Engineer: The target is a bacterial cupin domain-containing protein: MSFENKYEVTSFNADINEFKVQAIFNDSYSKEIQILMPKGSMMQEHSAPAPIIVQVLKGEIDFIIDNKANNLKEFDCIRVKANIAHSLIAKDNSIIRLSLFKNDTFSRVCSVKIKQ

The starting nanobody, numbered sequentially, is: QVQLVESGGGLVQAGGSLRLACIASGRVSSIKMVAWFRQAPGKEREFVAAILRKAGTPYYGESVKGRFTISRDNAKNTVYLQMNRLKPEDTAVYFCAAPEKLPGNMYSPSSYDFWGQGTQVTVSS

Backbone model:
Amino acid sequence: MSFENKYEVTSFNADINEFKVQAIFNDSYSKEIQILMPKGSMMQEHSAPAPIIVQVLKGEIDFIIDNKANNLKEFDCIRVKANIAHSLIAKDNSIIRLSLFKNDTFSRVCSVKIKQ
Amino acid sequence: QVQLVESGGGLVQAGGSLRLACIASGRVSSIKMVAWFRQAPGKEREFVAAILRKAGTPYYGESVKGRFTISRDNAKNTVYLQMNRLKPEDTAVYFCAAPEKLPGNMYSPSSYDFWGQGTQVTVSS
Repeated sequence: MSFENKYEVTSFNADINEFKVQAIFNDSYSKEIQILMPKGSMMQEHSAPAPIIVQVLKGEIDFIIDNKANNLKEFDCIRVKANIAHSLIAKDNSIIRLSLFKNDTFSRVCSVKIKQ
Repeated sequence: QVQLVESGGGLVQAGGSLRLACIASGRVSSIKMVAWFRQAPGKEREFVAAILRKAGTPYYGESVKGRFTISRDNAKNTVYLQMNRLKPEDTAVYFCAAPEKLPGNMYSPSSYDFWGQGTQVTVSS
């Protein structure tokens, strides 16, 4: 059991100085990931082996699927099926919450290529 | 390998317009984004605009937003920069650039792999 207390309080708030991927919750109960995207930063095209939910907590991104840019502003959310290729562009300094499901992993997210 | 060639630069009076073109050749099918940068003498390259080739989604630097329009014609492997209401501070060498994939940061020249030779734009007062 990796989650020993009855509950855990935390925040998805951080300074956005560089591109960064951090696991906020990463155990058998849940996998919730914070992605910090400085303005102009991009995540190369990739897919997840399970469904994902992506929510913008701060800033603004374009979420690109099937050659269409879906503009997501603060509080906006997109749910994506497994194996659908997508990429991300930060139009402003952005904090992203990424929910992983089933057997998806934090390490897969860390392997997404970012070209500085 | 990709080659980029700019054209359309020149001398224009303040308030005027110019249209730049960036023609891509070689292995162009892998290029997902084309950007324009500019460099004034003694200054670093500044992001001007970028476009996703397939989606057609444009992105603009703050100093040119509302005055410049980026577009593409994929049949001709060409990206255009329509520059309206030009100001003396727009005077620079304009470069088109493309990354092999998406750039790590759209605003960073170091994220772009292929560069044209540049075309001079001079805006007289």

Analyst: Every structure and outcome here is a prediction from a modeled interface, not a measurement.

Engineer: What does replacing the binder's Leu102 with Phe do?

Analyst: The predicted effect is neutral, so the starting design remains the reference. Like leucine, this CDR3 phenylalanine rests on target Met42 and keeps a backbone hydrogen bond to Gln44. It also reaches Ser87, without evident benefit.

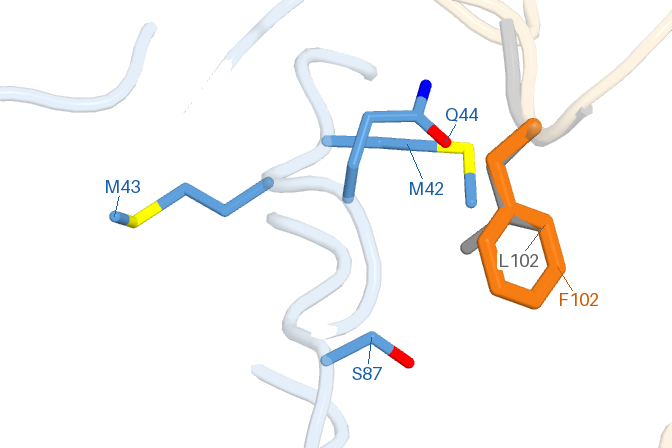
Leu102 to Phe near target Met42, Gln44 and Ser87, with the old side chain gray, the new one orange and the target blue. In every panel, a dashed line is a polar contact in that particular model; some don't hold up in repeat predictions, and the text doesn't count them.

Engineer: And Leu102 to Phe together with Tyr107 to Leu?

Analyst: That pair is favored by the calculation and becomes the reference. Phe102 lies against target Met42, Met43 and Gln44, while Leu107 covers Lys39 and Gly40 as tyrosine does. Binder Met106 gains target Ile89. Since Phe102 alone is neutral, Leu107 appears to make the difference, though it may need Phe102.

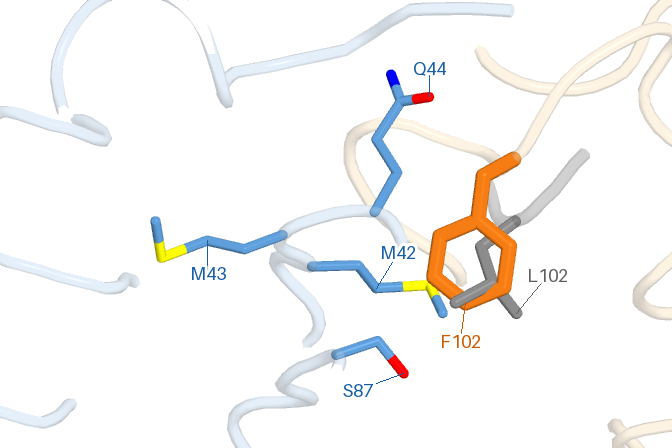
Leu102 to Phe beside target Met42, Met43, Gln44 and Ser87.

Engineer: What about Ala55 to Pro with Asn105 to Asp?

Analyst: The predicted effect is strongly negative. In CDR2, Pro55 extends alanine's contact with target Asn67 to Lys68 and Ala69. Asp105, however, loses asparagine's hydrogen bond to the target's Lys39 backbone and only grazes Gly40 and Ser41. Aspartate lacks the amide hydrogen donor, a plausible cause, but either replacement could be responsible.

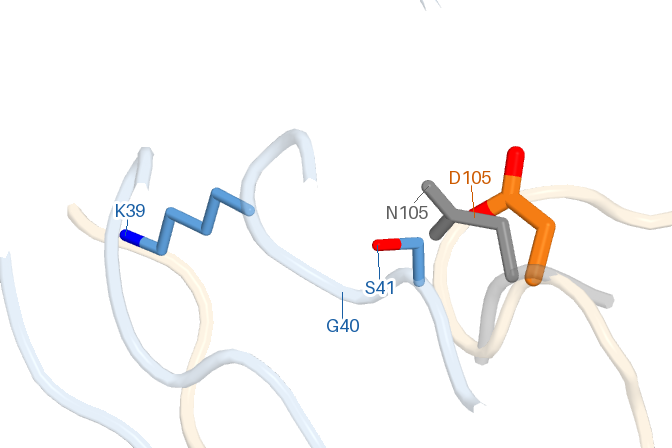
Asn105 to Asp near target Lys39, Gly40 and Ser41.

Engineer: How do Glu100 to Ser and Leu107 to Gln fare together?

Analyst: They underperform in silico. Neither residue at binder position 100 holds a steady target contact. Gln107 still meets target Lys39 and Gly40, while binder Leu52 loses Ile64. A polar amide may suit that patch less than leucine, though the replacements cannot be judged separately.

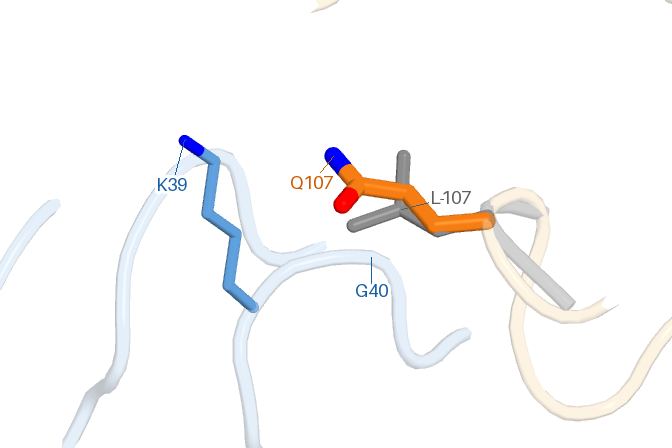
Leu107 to Gln beside target Lys39 and Gly40.

Engineer: Suppose Met106 goes to Leu?

Analyst: That variant is far less likely to bind, by the model. The backbone hydrogen bond with target Gly40 survives, but contact with Ile89 disappears, and binder Phe102 stops packing against Met43 and Gln44. Methionine's longer, flexible chain probably reaches hydrophobic surface that branched leucine cannot.

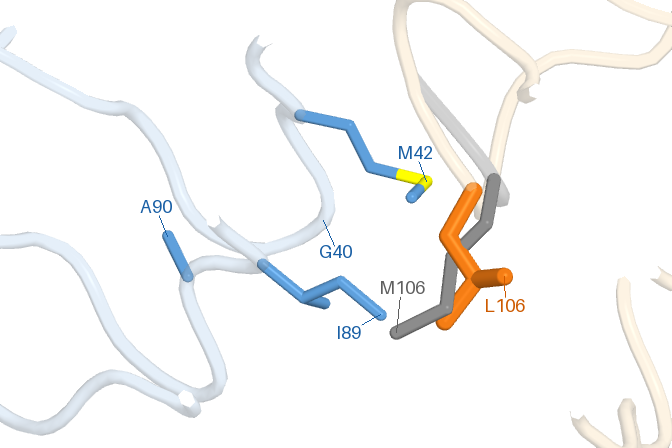
Met106 to Leu near target Gly40, Met42 and Ile89.

Engineer: What happens with Pro103 to Ile?

Analyst: It is computed to be favorable and becomes the reference. Proline sits on target Met42, whereas isoleucine meets Gln44 and, near the target's C-terminus, Ile114 and Lys115. Binder Phe102 gains Ile64, Ile89 and a backbone-to-backbone hydrogen bond with Gln44. Removing proline's constraint may let the loop settle more closely.

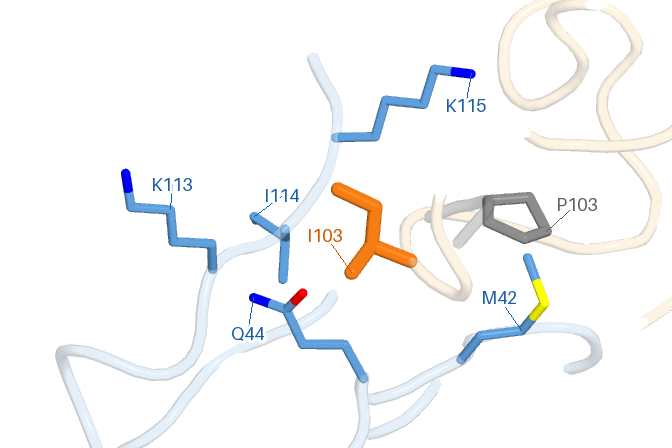
Pro103 to Ile with target Met42, Gln44, Ile114 and Lys115.

Engineer: And Lys54 to Arg?

Analyst: The calculation shows no real preference, so Lys54 stays. Both long, positively charged side chains lie against target Asn67, and arginine finds no new partner.

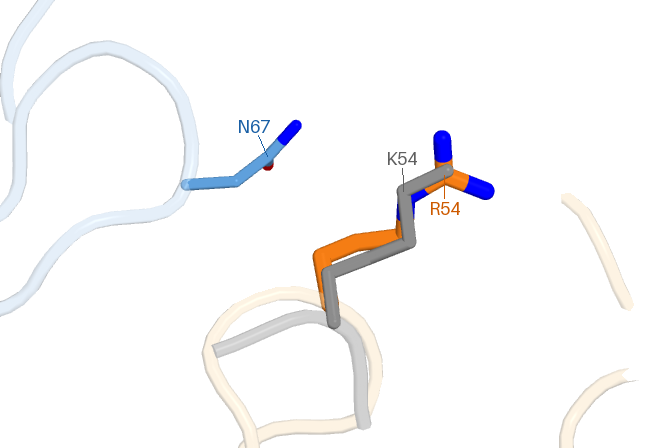
Lys54 to Arg beside target Asn67.

Engineer: What comes of Leu52 to Arg with Gly104 to Tyr?

Analyst: The pair is heavily disfavored by the calculation, and no reliable binding arrangement emerges. In the reference, Leu52 touches target Ile64 and Gly104 hydrogen-bonds backbone to backbone with Met42. A charge against a hydrophobic residue could be costly, as could a ring where the backbones approach so closely. Either or both may matter.

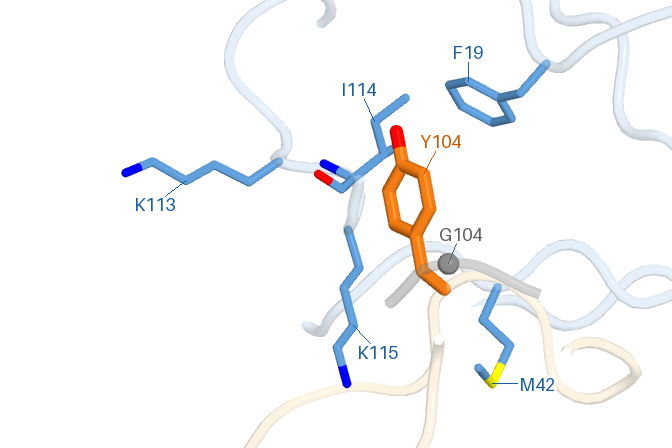
Gly104 to Tyr, overlaid on the reference pose, near target Phe19, Met42 and Ile114.

Engineer: How does Met106 to Leu behave with Ile103 present?

Analyst: It underperforms in silico, plainly though less severely than before. Leucine keeps target Gly40 and Met42 but again misses Ile89, supporting the inference that methionine's reach matters.

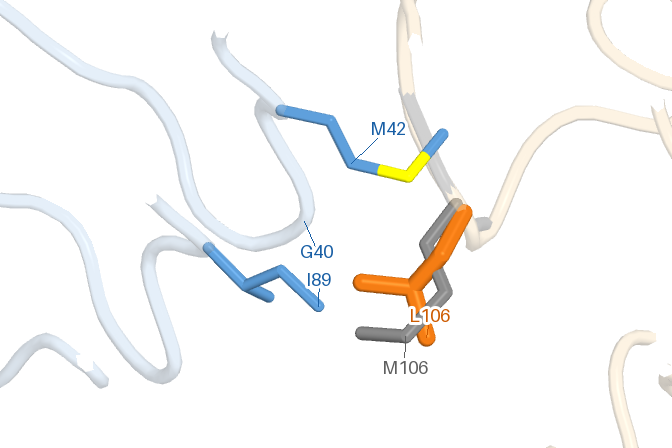
Met106 to Leu among target Gly40, Met42 and Ile89.

Engineer: What about Asn105 to Val?

Analyst: The predicted effect is sharply negative, and the model cannot place the binder with confidence. Asparagine rests on target Gly40 and hydrogen-bonds to the Lys39 backbone. Valine's side chain cannot donate such a bond, nor can the earlier aspartate's, so the amide looks important.

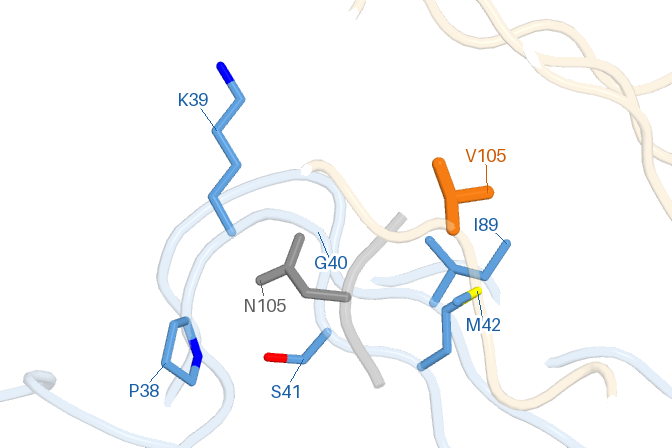
Asn105 to Val, superimposed on the reference pose, near target Lys39, Gly40 and Ser41.

Engineer: And Ile103 to Val?

Analyst: The variant performs about equally in silico, and Ile103 stays. Valine retains target Gln44 and Lys115 but loses Ile114, and a salt bridge from binder Asp113 to target Lys115 also goes. A smaller branched hydrophobe seems sufficient here.

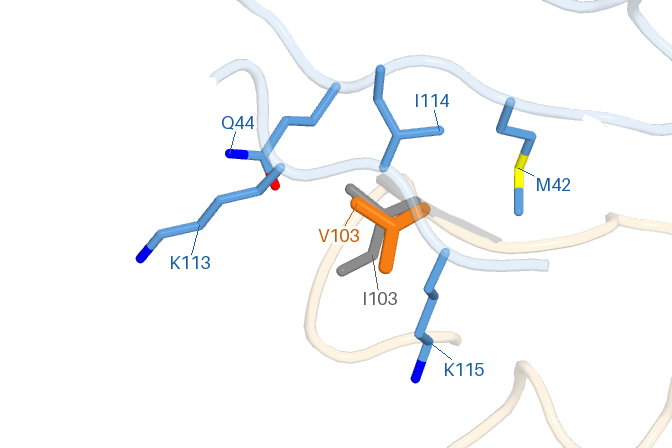
Ile103 to Val near target Gln44, Ile114 and Lys115.

Engineer: What does Ser111 to Gln do?

Analyst: It is computed to be unfavorable. This CDR3 serine makes a hydrogen bond involving backbone with target Lys115, which glutamine merely brushes. Binder Phe102 loses its Gln44 hydrogen bond, and both it and Leu52 lose Ile64. The longer side chain may shift the loop's seating.

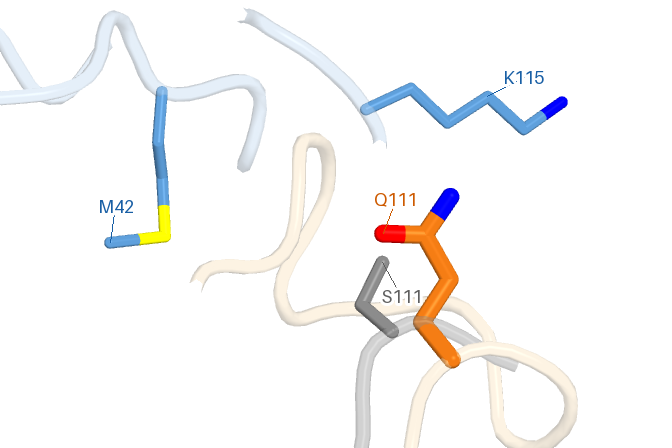
Ser111 to Gln near target Met42 and Lys115.

Engineer: How about Lys101 to Arg?

Analyst: The predicted effect is negligible, so Lys101 remains. Lysine hardly reaches target Gln44, while arginine sits near the similarly charged target Lys113. Binder Asp113 also loses its salt bridge. Both changes sound unhelpful, so the contacts do not explain the tie.

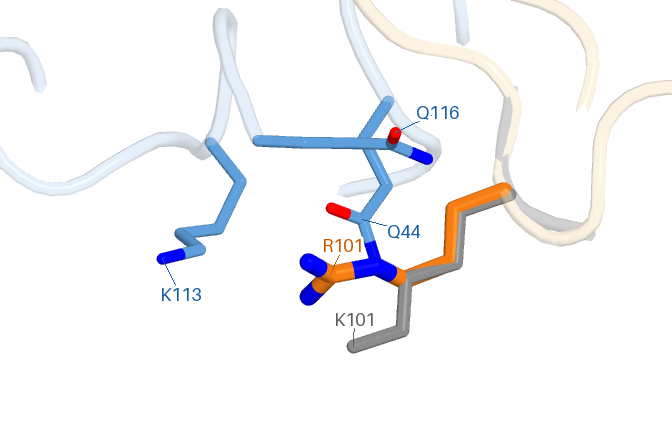
Lys101 to Arg near target Gln44, Lys113 and Gln116.

Engineer: And Phe102 to Met with Leu107 to Pro?

Analyst: This variant is much less likely to bind, by the model. Met102 keeps target Met42, Ile89 and the Gln44 hydrogen bond, but gives up the ring's packing on Gln44, Ile64 and Ser87. Pro107 keeps Gly40 and loses Lys39. Both sites cover less of the target, and their shares of the loss are unresolved.

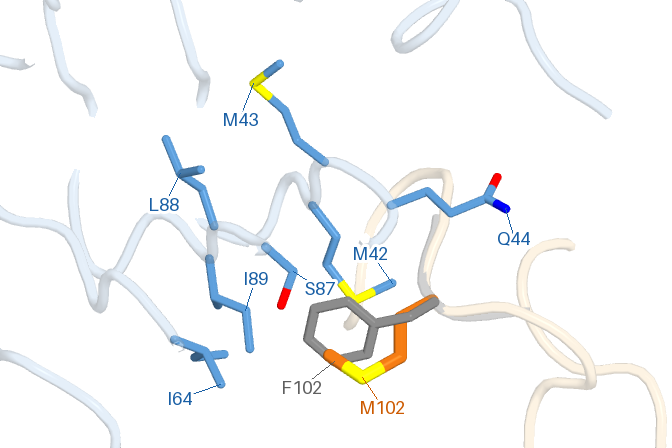
Phe102 to Met among target Met42, Gln44, Ile64, Ser87 and Ile89.

Engineer: What about Pro99 to Leu?

Analyst: The calculation favors it, making it the reference. Proline has no lasting target contact, whereas leucine packs against Met42 as binder Met33 leaves it. Binder Ile103 adds target Lys113 and Gln116, and Gly104 gains a backbone hydrogen bond with Ile114. Added packing and a freer loop plausibly outweigh losing binder Asp113's salt bridge.

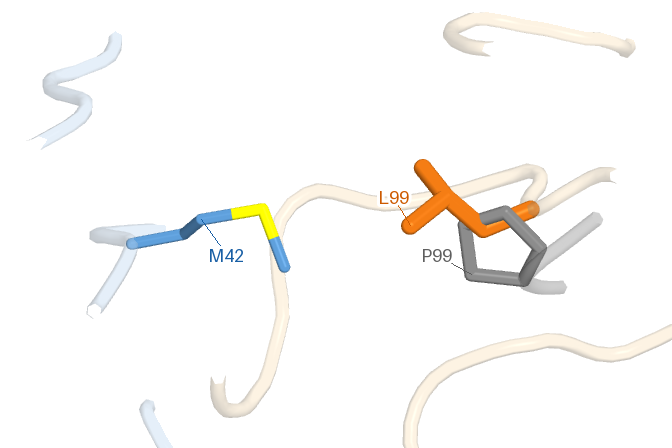
Pro99 to Leu beside target Met42.

Engineer: Which design is best overall?

Analyst: That variant, which far outperforms the start in silico and has a confidently predicted interface. It carries Pro99 to Leu, Leu102 to Phe, Pro103 to Ile and Tyr107 to Leu: QVQLVESGGGLVQAGGSLRLACIASGRVSSIKMVAWFRQAPGKEREFVAAILRKAGTPYYGESVKGRFTISRDNAKNTVYLQMNRLKPEDTAVYFCAALEKFIGNMLSPSSYDFWGQGTQVTVSS

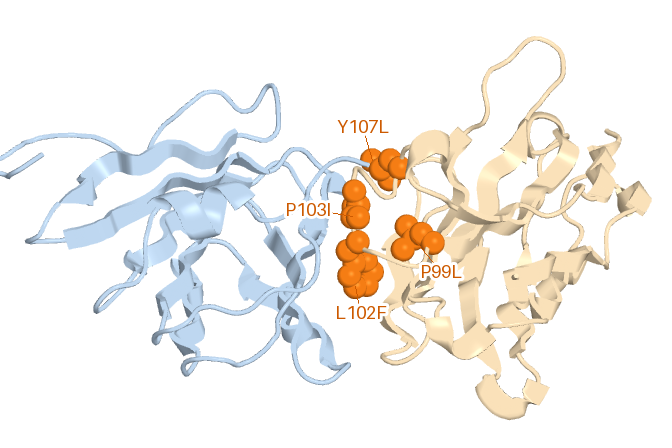
The final complex, with the target pale blue, the binder pale orange and the side chains that differ from the start as orange spheres.

Engineer: So what does this target want from a binder?

Analyst: The predictions favor a CDR3 that hydrogen-bonds along the target backbone from Lys39 to Gln44, surrounded by hydrophobic packing. That means Leu99 against target Met42, Phe102 spanning Met42, Ile64 and Ile89, isoleucine or valine at 103 toward the target's C-terminus, and Leu107 over Lys39 and Gly40. They also favor keeping Asn105's amide, Met106's reach, the small Ser111 and probably Gly104. Alongside, binder Leu52 covers target Ile64, and Tyr59 hydrogen-bonds to Asp62.

They disfavor valine at 105, leucine at 106, glutamine at 111, and proline at 99 or 103. Charge at 52 or 105, bulk at 104, and glutamine or proline at 107 are suspect, though seen only in pairs. Swapping lysine for arginine at 54 or 101 brings no predicted gain.